Study guide: substitutions in a minibinder against a TetR-family regulator

The target is a TetR-family transcriptional regulator from Bradyrhizobium; proteins of this family typically bind DNA and respond to small molecules. The binder is a minibinder of 84 residues.

Target sequence: MARPRTFDPDTVLDAALQVFWSKGFHGTSFDDITAVSGLTKPSLYAAFGDKNALFRKALDRYHGFLLKRTKTQLAKGVTAREAIAAWLADYIPLCTGSRGARGCFSINTLTDSALDDAEITGSAIRFYRDLEAMVAARLTQGASEFPDDFNAAATARTMIAAYAGLMVLAKDAPSAAETKAVAAQLLRLLDTPS
Starting binder sequence: MSATISKLIAAMRIKSEEERRQTVLDALAQLIAEAEEEDDKAALREVEANYKEKGLKPKFEFTMGLQFFLTNEEVLLLVKNINQ

In silico complex, binder last:
């Protein structure tokens, strides 16, 4: 008689996250997840629900990790410019070379036109809105560092659009020089007019 | 797969916590030394510091910290070994 496996739901969810990120929603079966996690199909269904529910939980875990990471970087430095530089220094290199080959799990989800689940797509939309709000809040905290006509909201929107674009372009394995050039241009949005 | 990455992935199956810790720290130090970019060294030093403080608890943050230095295949193998 096979002994039941003890499992940690978070460990299984982390395994599922990596499979979904690597293979996409449609390319992933529960067999793929059992192979990585060691859990049986009935146990996966019992613990997490159907494939949509498991994918949504994996996506939410990915979002939580990135939001926590962004919060940490934006708390660094004294000025808003220094905080944004720390955030860029943390994430732009991850879009460089072979490291970005999987792209962004959230962007991949948002752009999957065949995925018809409002909770899943809503989660990806909320993540990007939350990320934008964090950048905008940090810029607003530093408002005295900028001219009176500085538009913190528009600047944050621009930086998040560039973030999403870089995550798509990361699949092309851009050079360090190329990604650092983007980071330099984004920081120039914070410079005083000459 | 590099010898250093292979060592790190295999270390997840080491039963002795003390032996696993030393093997992981040795592999992380070597990855830091091998990295060409200072930003990569800094990211790997963050993984090393978190591991010294917290070990594999939580496993998710260790995996996510490393996943940008691994191929898709290497990440899945790392996760499989962590779960074994």
């Amino acid at each position: 008689m096979a002994r039941p496996r003890t499992f940690d739901p978070d460990t299984v969810l982390d395994a599922a996250l990596q499979v979904f990120w690597s293979k996409g929603f449609h390319g992933t079966s529960f067999d793929d997840i059992t192979a990585v996690s060691g859990l049986t199909k009935p146990s996966l269904y019992a613990a997490f629900g159907d494939k949509n529910a498991l994918f949504r939980k994996a996506l939410d875990r990915y979002h939580g990790f990135l939001l926590k990471r962004t919060k940490t970087q934006l708390a660094k430095g004294v000025t808003a410019r220094e905080a944004i530089a720390a955030w860029l220094a943390d994430y732009i290199p991850l879009c460089t070379g072979s490291r970005g080959a999987r792209g962004c799990f959230s962007i991949n989800t948002l752009t999957d036109s065949a995925l018809d689940d409002a909770e899943i797509t809503g989660s990806a939309i909320r993540f990007y809105r939350d990320l934008e709000a964090m950048v905008a809040a940090r810029l607003t905290q530093g408002a005295s560092e900028f001219p009176d006509d500085f538009n913190a909201a528009a600047t944050a929107r621009t930086m998040i659009a560039a973030y999403a674009g870089l995550m798509v372009l990361a699949k092309d394995a851009p050079s360090a020089a190329e990604t650092k050039a983007v980071a330099a241009q984004l920081l120039r949005l914070l410079d005083t007019p000459s | 797969m590099s010898a250093t990455i292979s060592k790190l992935i295999a270390a997840m199956r080491i039963k002795s916590e003390e032996e696993r810790r030393q093997t992981v720290l040795d592999a992380l130090a070597q990855l830091i030394a091998e990295a060409e970019e200072e930003d990569d060294k800094a990211a790997l030093r963050e993984v090393e510091a978190n591991y010294k403080e917290k070990g594999l608890k939580p496993k998710f943050e260790f995996t996510m910290g490393l996943q940008f230095f691994l191929t898709n295949e290497e990440v899945l193998l790392l996760v499989k070994n962590i779960n074994q």

The site on the target is mostly helical. It offers a greasy, aromatic patch (L17, W21, Y62, F65, with P93 and L94 nearby), ringed by positive charge (R61, R69, R99, R102, K180) and a few polar or acidic residues (D14, Q18, S22, D90). The binder meets it mainly with helices 3, 4 and 5. In the starting model, binder residues F60, M64, Q67 and F68 cover the greasy patch, E46 and D40 pair with target R69 and R99, and N72, V75, L76, V79 and N83 run along the target's first helix and the stretch around V36.

Structures and outcomes here are all estimates from a prediction model, not laboratory measurements. Each round tests one or two substitutions on the parent, the best design so far.

1. The parent is the starting design. T63, on helix 4, becomes leucine: T63L. Does a larger, greasier side chain help here? Result: T63L brings a predicted loss, and the parent stays. Binder T63 rests against target Q18, whereas L63 only grazes it. Elsewhere, E46 loses its salt bridge with target R69, and E61 loses one with K68. Losing these charge pairs may explain the lower rank, though the contacts don't show why they break.

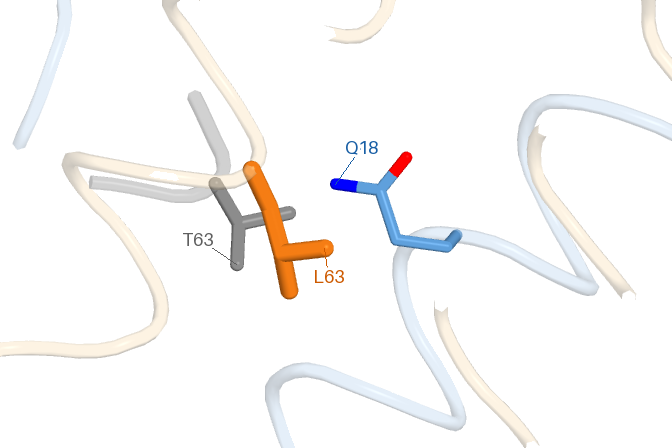
The T63L substitution near target Q18, with the old side chain gray, the new one orange and the target blue. In every panel, a dashed line is a polar contact in that particular model; a bond that most other predictions lack is treated as absent in the text.

2. Two substitutions arrive together on the same parent: D39F on helix 3 and M64K on helix 4. What happens when an acid becomes aromatic and a greasy residue becomes charged? Result: the pair D39F and M64K gives a large predicted loss, so neither is kept. In the parent, D39 lies against target P93, and M64 sits among W21, Y62 and F65. The model can't settle on a pose for the variant, so no new contacts can be read. Lysine's charge probably suits that aromatic pocket poorly, but the round can't separate the two effects.

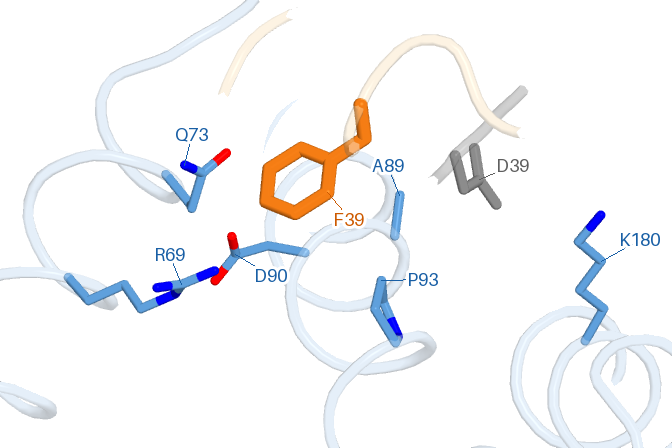
The D39F substitution, with target residues R69, Q73, A89, D90, P93 and K180.

3. F68, on helix 4, becomes proline: F68P. Can a small, rigid residue replace a large aromatic one? Result: with F68P, predicted affinity is higher, and the substitution joins the parent. F68 touches target W21, L94 and R99, while P68 keeps only L94. The contact list shrinks, so it doesn't explain the gain.

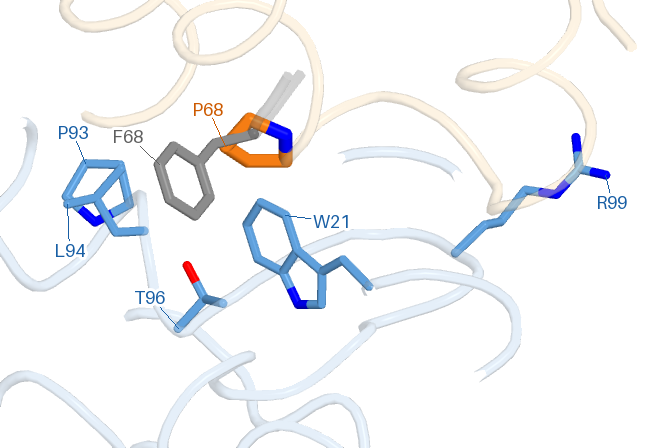
The F68P substitution, with target residues W21, P93, L94, T96 and R99.

4. The parent now carries F68P. F60 on helix 4 and N72 on helix 5 both become leucine: F60L and N72L. Is leucine a fair stand-in for an aromatic ring and for an amide? Result: predicted affinity is far lower with F60L and N72L, and the parent is unchanged. F60 nestles against target D14, L17 and F65, and N72 lies by S22 and R102. No reliable pose emerges for the variant. Leucine lacks both the ring of F60 and the polar group of N72; either lack could matter, and the pair hides which does.

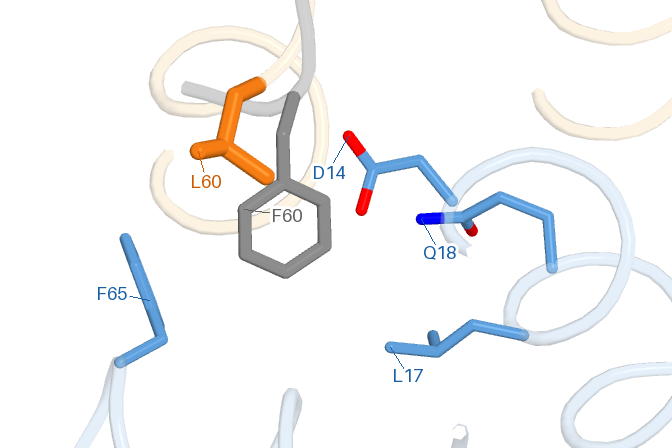
The F60L substitution, laid onto the earlier design's pose, with target residues D14, L17, Q18 and F65.

5. Q67, on helix 4, becomes asparagine: Q67N. The amide stays but the side chain is shorter; does length matter? Result: Q67N alone produces a large predicted loss and is dropped. Q67 lies against target W21 and hydrogen-bonds to R102. The variant's placement is too uncertain to show what N67 does. A shorter reach toward R102 is a possible cause in this parent, but only that.

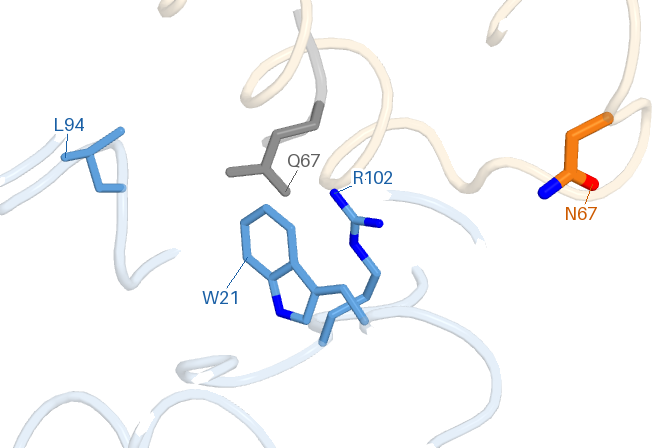
The Q67N substitution, laid onto the earlier design's pose, with target residues W21, L94 and R102.

6. Two helix 4 residues are trimmed: E61A and F69L. Do these side chains earn their place? Result: E61A and F69L together rank far below the parent in the predictions, and both are discarded. E61 rests on target F65, but A61 hardly reaches it. F69 has no steady target contact, and L69 makes only a faint one with R99. The backbone of F60 even gains a hydrogen bond to target D14. Such small changes don't account for so large a loss.

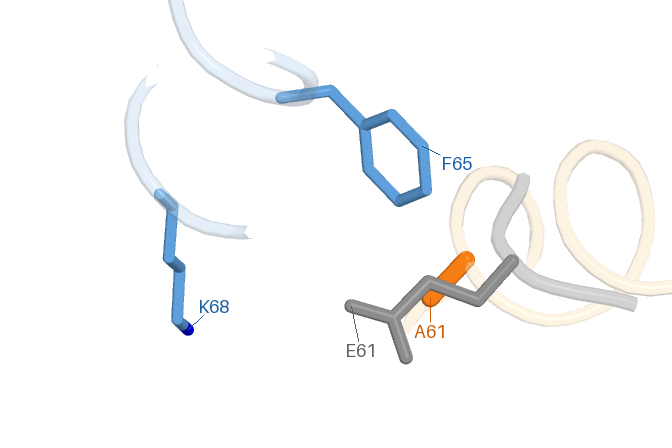
The E61A substitution, with target residues F65 and K68.

7. On helix 5, N72V removes an amide and V79D introduces an acid. How does this helix take a swap of polarity in each direction? Result: a large predicted loss follows N72V and V79D, and the parent stands. N72 sits by target S22 and R102; V79 sits by A15 and Q18. Neither new side chain can be placed with confidence. Burying aspartate's charge beside A15 is a likely cost, though N72V may share the blame.

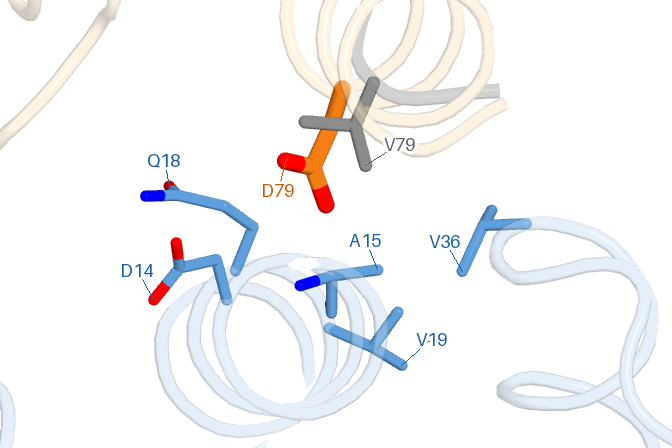
The V79D substitution, laid onto the earlier design's pose, with target residues D14, A15, Q18, V19 and V36.

8. V47I on helix 3 is combined with T63L on helix 4, in the parent that carries F68P. What do two modest gains in bulk do? Result: V47I and T63L bring a predicted gain, and both are carried forward. Residue 47 has no steady target contact before or after. T63 rests on target Q18, and L63 lightly touches D14 and Q18. The contacts don't explain the improvement. T63L alone ranks lower in the starting design, so its effect depends on its partner, on P68, or on both.

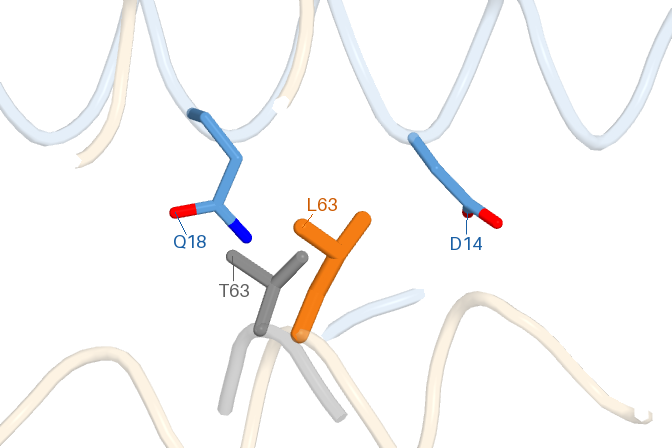
The T63L substitution, with target residues D14 and Q18.

9. The parent now holds V47I, T63L and F68P. Q67 on helix 4 becomes isoleucine: Q67I. Can a purely greasy side chain do this job? Result: predicted affinity is far lower with Q67I, which is rejected. I67 still covers target W21 but loses the hydrogen bond that Q67 makes to R102. Isoleucine's side chain can't hydrogen-bond, which may hurt beside an arginine. Yet N72 gains a bond to R102, so the explanation is incomplete.

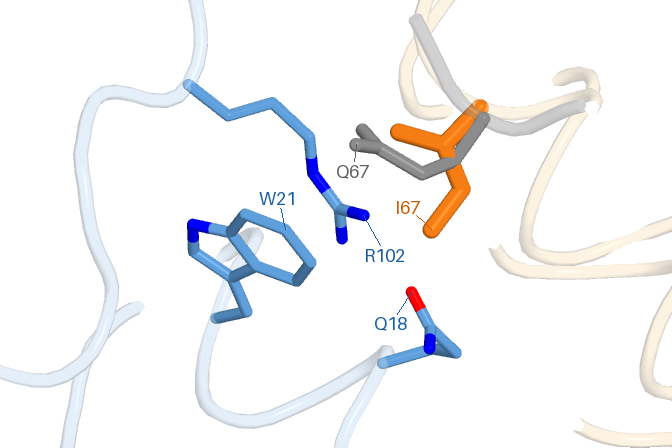
The Q67I substitution, with target residues Q18, W21 and R102.

10. E46L on helix 3 removes a charge, and F60Y on helix 4 adds a hydroxyl to an aromatic ring. Which features of these residues count? Result: E46L and F60Y give a large predicted loss, leaving the parent as it is. E46 forms a salt bridge with target R69, and F60 fits among D14, L17, R61 and F65. The variant has no dependable pose. Leucine can't pair with R69, which may contribute, but the share due to F60Y is unknown.

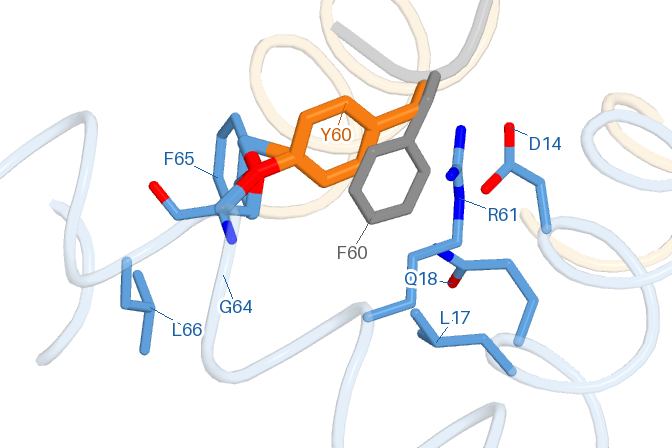
The F60Y substitution, with target residues D14, L17, Q18, R61, G64, F65 and L66.

11. Two charges are reversed: E61K on helix 4 and K80E on helix 5. Does the sign matter at these positions? Result: with E61K and K80E the predicted loss is large, and neither is retained. E61 lightly touches target F65 and K68; K61 has no steady contact. E80 still rests on V36, as K80 does. E46 also loses its salt bridge with R69, and L76 loses Q18. Lysine near K68 may suffer repulsion between like charges, but the pair remains unseparated.

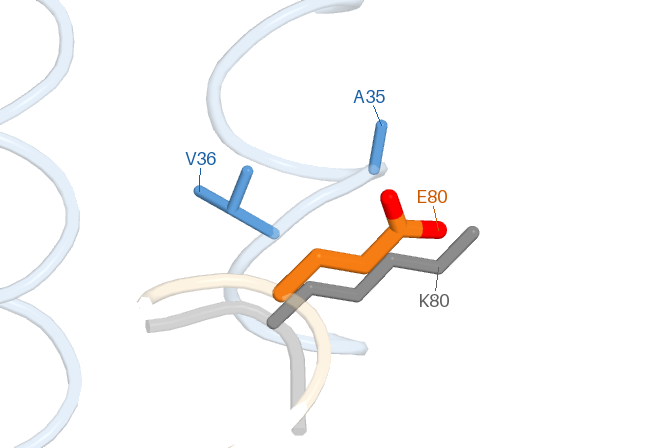
The K80E substitution, with target residues A35 and V36.

12. P68V on helix 4 is tried with L76Y on helix 5. Would a different small greasy residue, and a larger aromatic one, fit as well? Result: P68V and L76Y rank far lower in the predictions, and the parent holds. P68 touches target L94 and R99, while L76 lies on Q18 and V19. The model finds no trustworthy arrangement for the variant. Tyrosine may be too bulky for leucine's space, but P68V could equally be at fault.

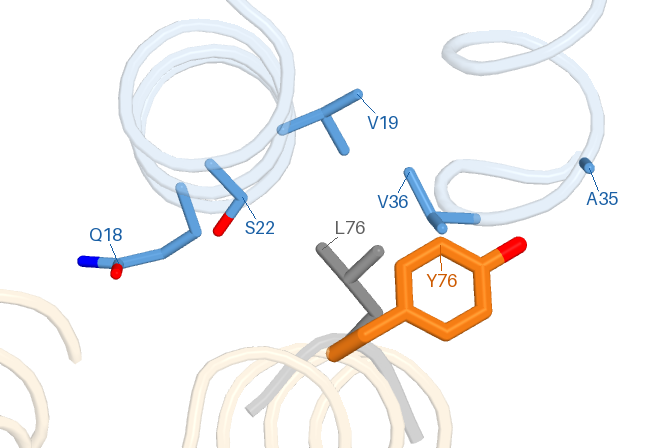
The L76Y substitution, with target residues Q18, V19, S22, A35 and V36.

13. D40P on helix 3 removes an acid, while Q67E on helix 4 adds one. Can negative charge be moved across the interface? Result: D40P and Q67E cause a large predicted loss and are not kept. P40 loses D40's salt bridge with target R99. E67 gains one with R102 but gives up W21. E74 and the backbone of F69 pick up R99, while P68 loses R99 and L76 loses Q18. The new charge pairs evidently don't compensate; the missing cover over W21 may be part of the reason.

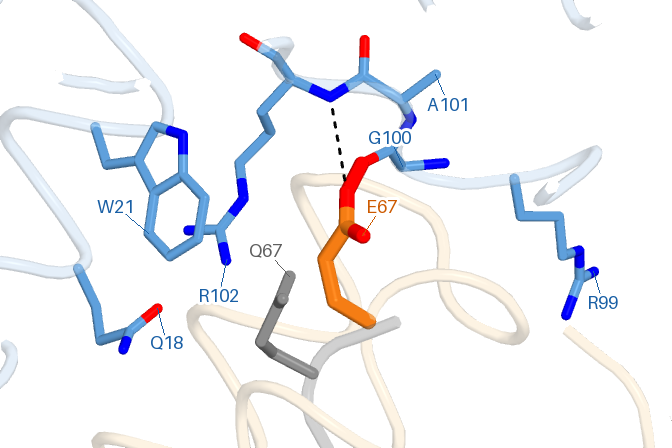
The Q67E substitution, with target residues Q18, W21, R99, G100, A101 and R102.

14. On helix 4, G65L adds a side chain where there was none, and Q67N shortens its neighbor. How do they fare together? Result: G65L and Q67N give a predicted gain, and both enter the parent. L65 lightly touches target F65 and R69. N67 keeps W21 but loses the bond to R102. N72 now hydrogen-bonds to R102 and to both the side chain and backbone of S22, which may offset that loss. Q67N alone ranks far lower in an earlier parent, so its value depends on context.

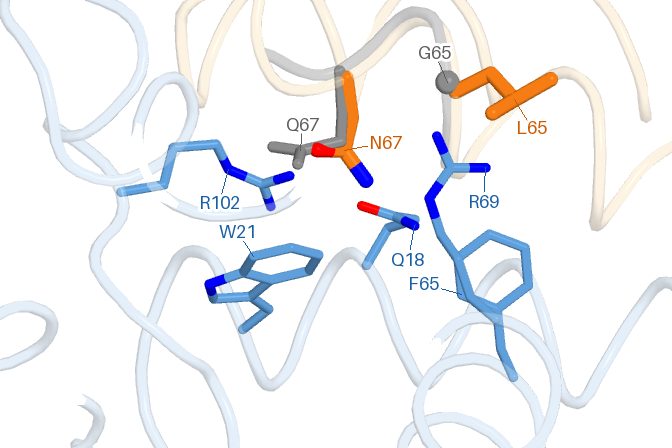
The Q67N and G65L substitutions, with target residues Q18, W21, F65, R69 and R102.

15. The parent now has V47I, T63L, G65L, Q67N and F68P. D40 on helix 3 becomes asparagine: D40N. What is the charge worth? Result: D40N leaves predicted affinity about the same, and the parent is retained. D40's salt bridge with target R99 gives way to a slight contact from N40, which is neutral. The model seems to place little value on this charge pair, perhaps because it lies at the edge.

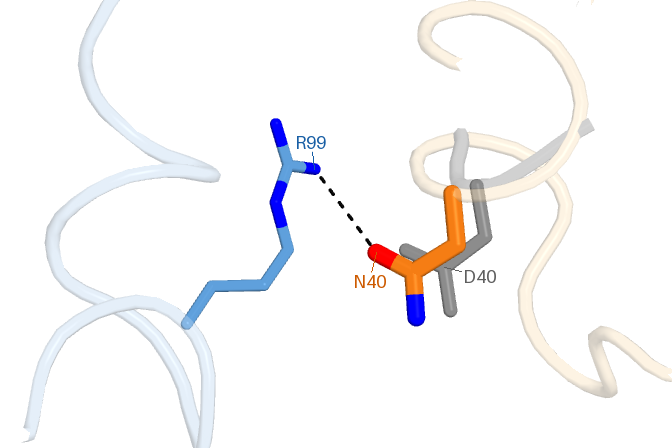
The D40N substitution, with target residue R99.

16. L65F and N67L both make helix 4 greasier. Does more greasy surface pay here? Result: L65F and N67L bring a large predicted loss, and the parent remains. The binder's F65 rests more fully on the target's own F65 and R69, and L67 touches Q18 as well as W21. Meanwhile E46 loses its salt bridge with R69, and N72 its hydrogen bond to the S22 backbone. Loss of these polar contacts may outweigh the added greasy ones.

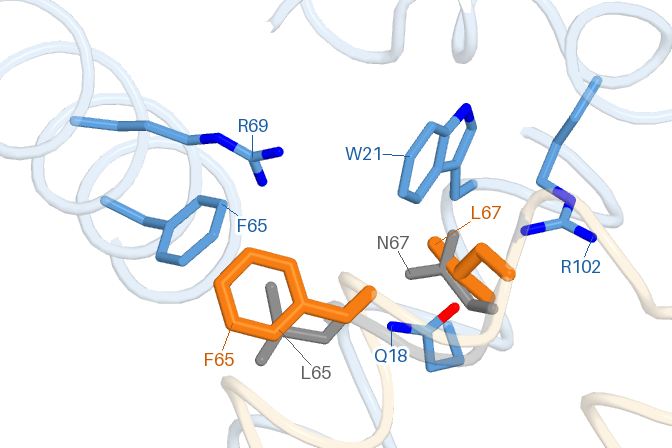
The N67L and L65F substitutions, with target residues Q18, W21, F65, R69 and R102.

The overall best is the parent of the last round, with V47I, T63L, G65L, Q67N and F68P. Its predicted affinity is far higher than the starting design's, and its interface is modelled with confidence.

Final binder sequence: MSATISKLIAAMRIKSEEERRQTVLDALAQLIAEAEEEDDKAALREIEANYKEKGLKPKFEFLMLLNPFLTNEEVLLLVKNINQ

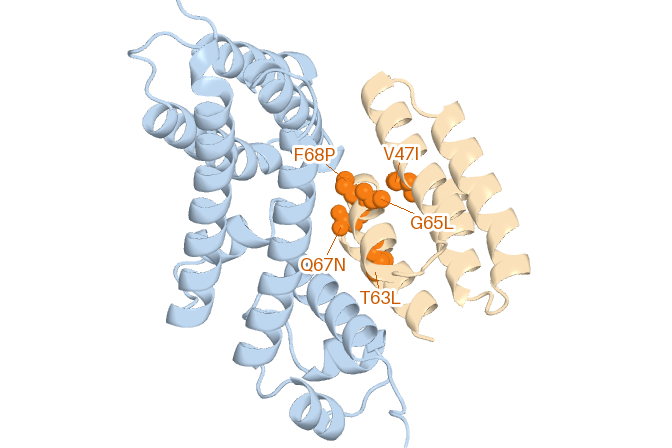
The whole final complex, target pale blue and binder pale orange, with the side chains that differ from the start as orange spheres.

What does this target want from a binder? The predictions favor a greasy core on helix 4, edged with polar and acidic groups. F60 fills the space by target L17 and F65; leucine and tyrosine there both appear in losing pairs, so phenylalanine is the safer choice. M64 suits the aromatic pocket of W21, Y62 and F65, and lysine is best avoided. At 68, proline outranks phenylalanine in a direct test, while valine appears only in a losing pair.

Position 67 needs cover over W21 from a polar, uncharged side chain. Glutamine serves early on and asparagine works alongside L65, but isoleucine fails alone, and leucine and glutamate fail in pairs. On helix 5, N72 should stay polar to meet S22 and R102, since both greasy replacements sit in losing pairs. V75, L76 and V79 supply greasy contact along the first helix; an acid at 79 or tyrosine at 76 looks risky.

Near the positive rim, E46 is worth keeping for R69, while D40 tolerates loss of its charge. Reversing E61 looks unwise, though no round isolates it. Finally, T63L and Q67N each rank lower alone and higher in later combinations, so a substitution is best judged in the design that will carry it.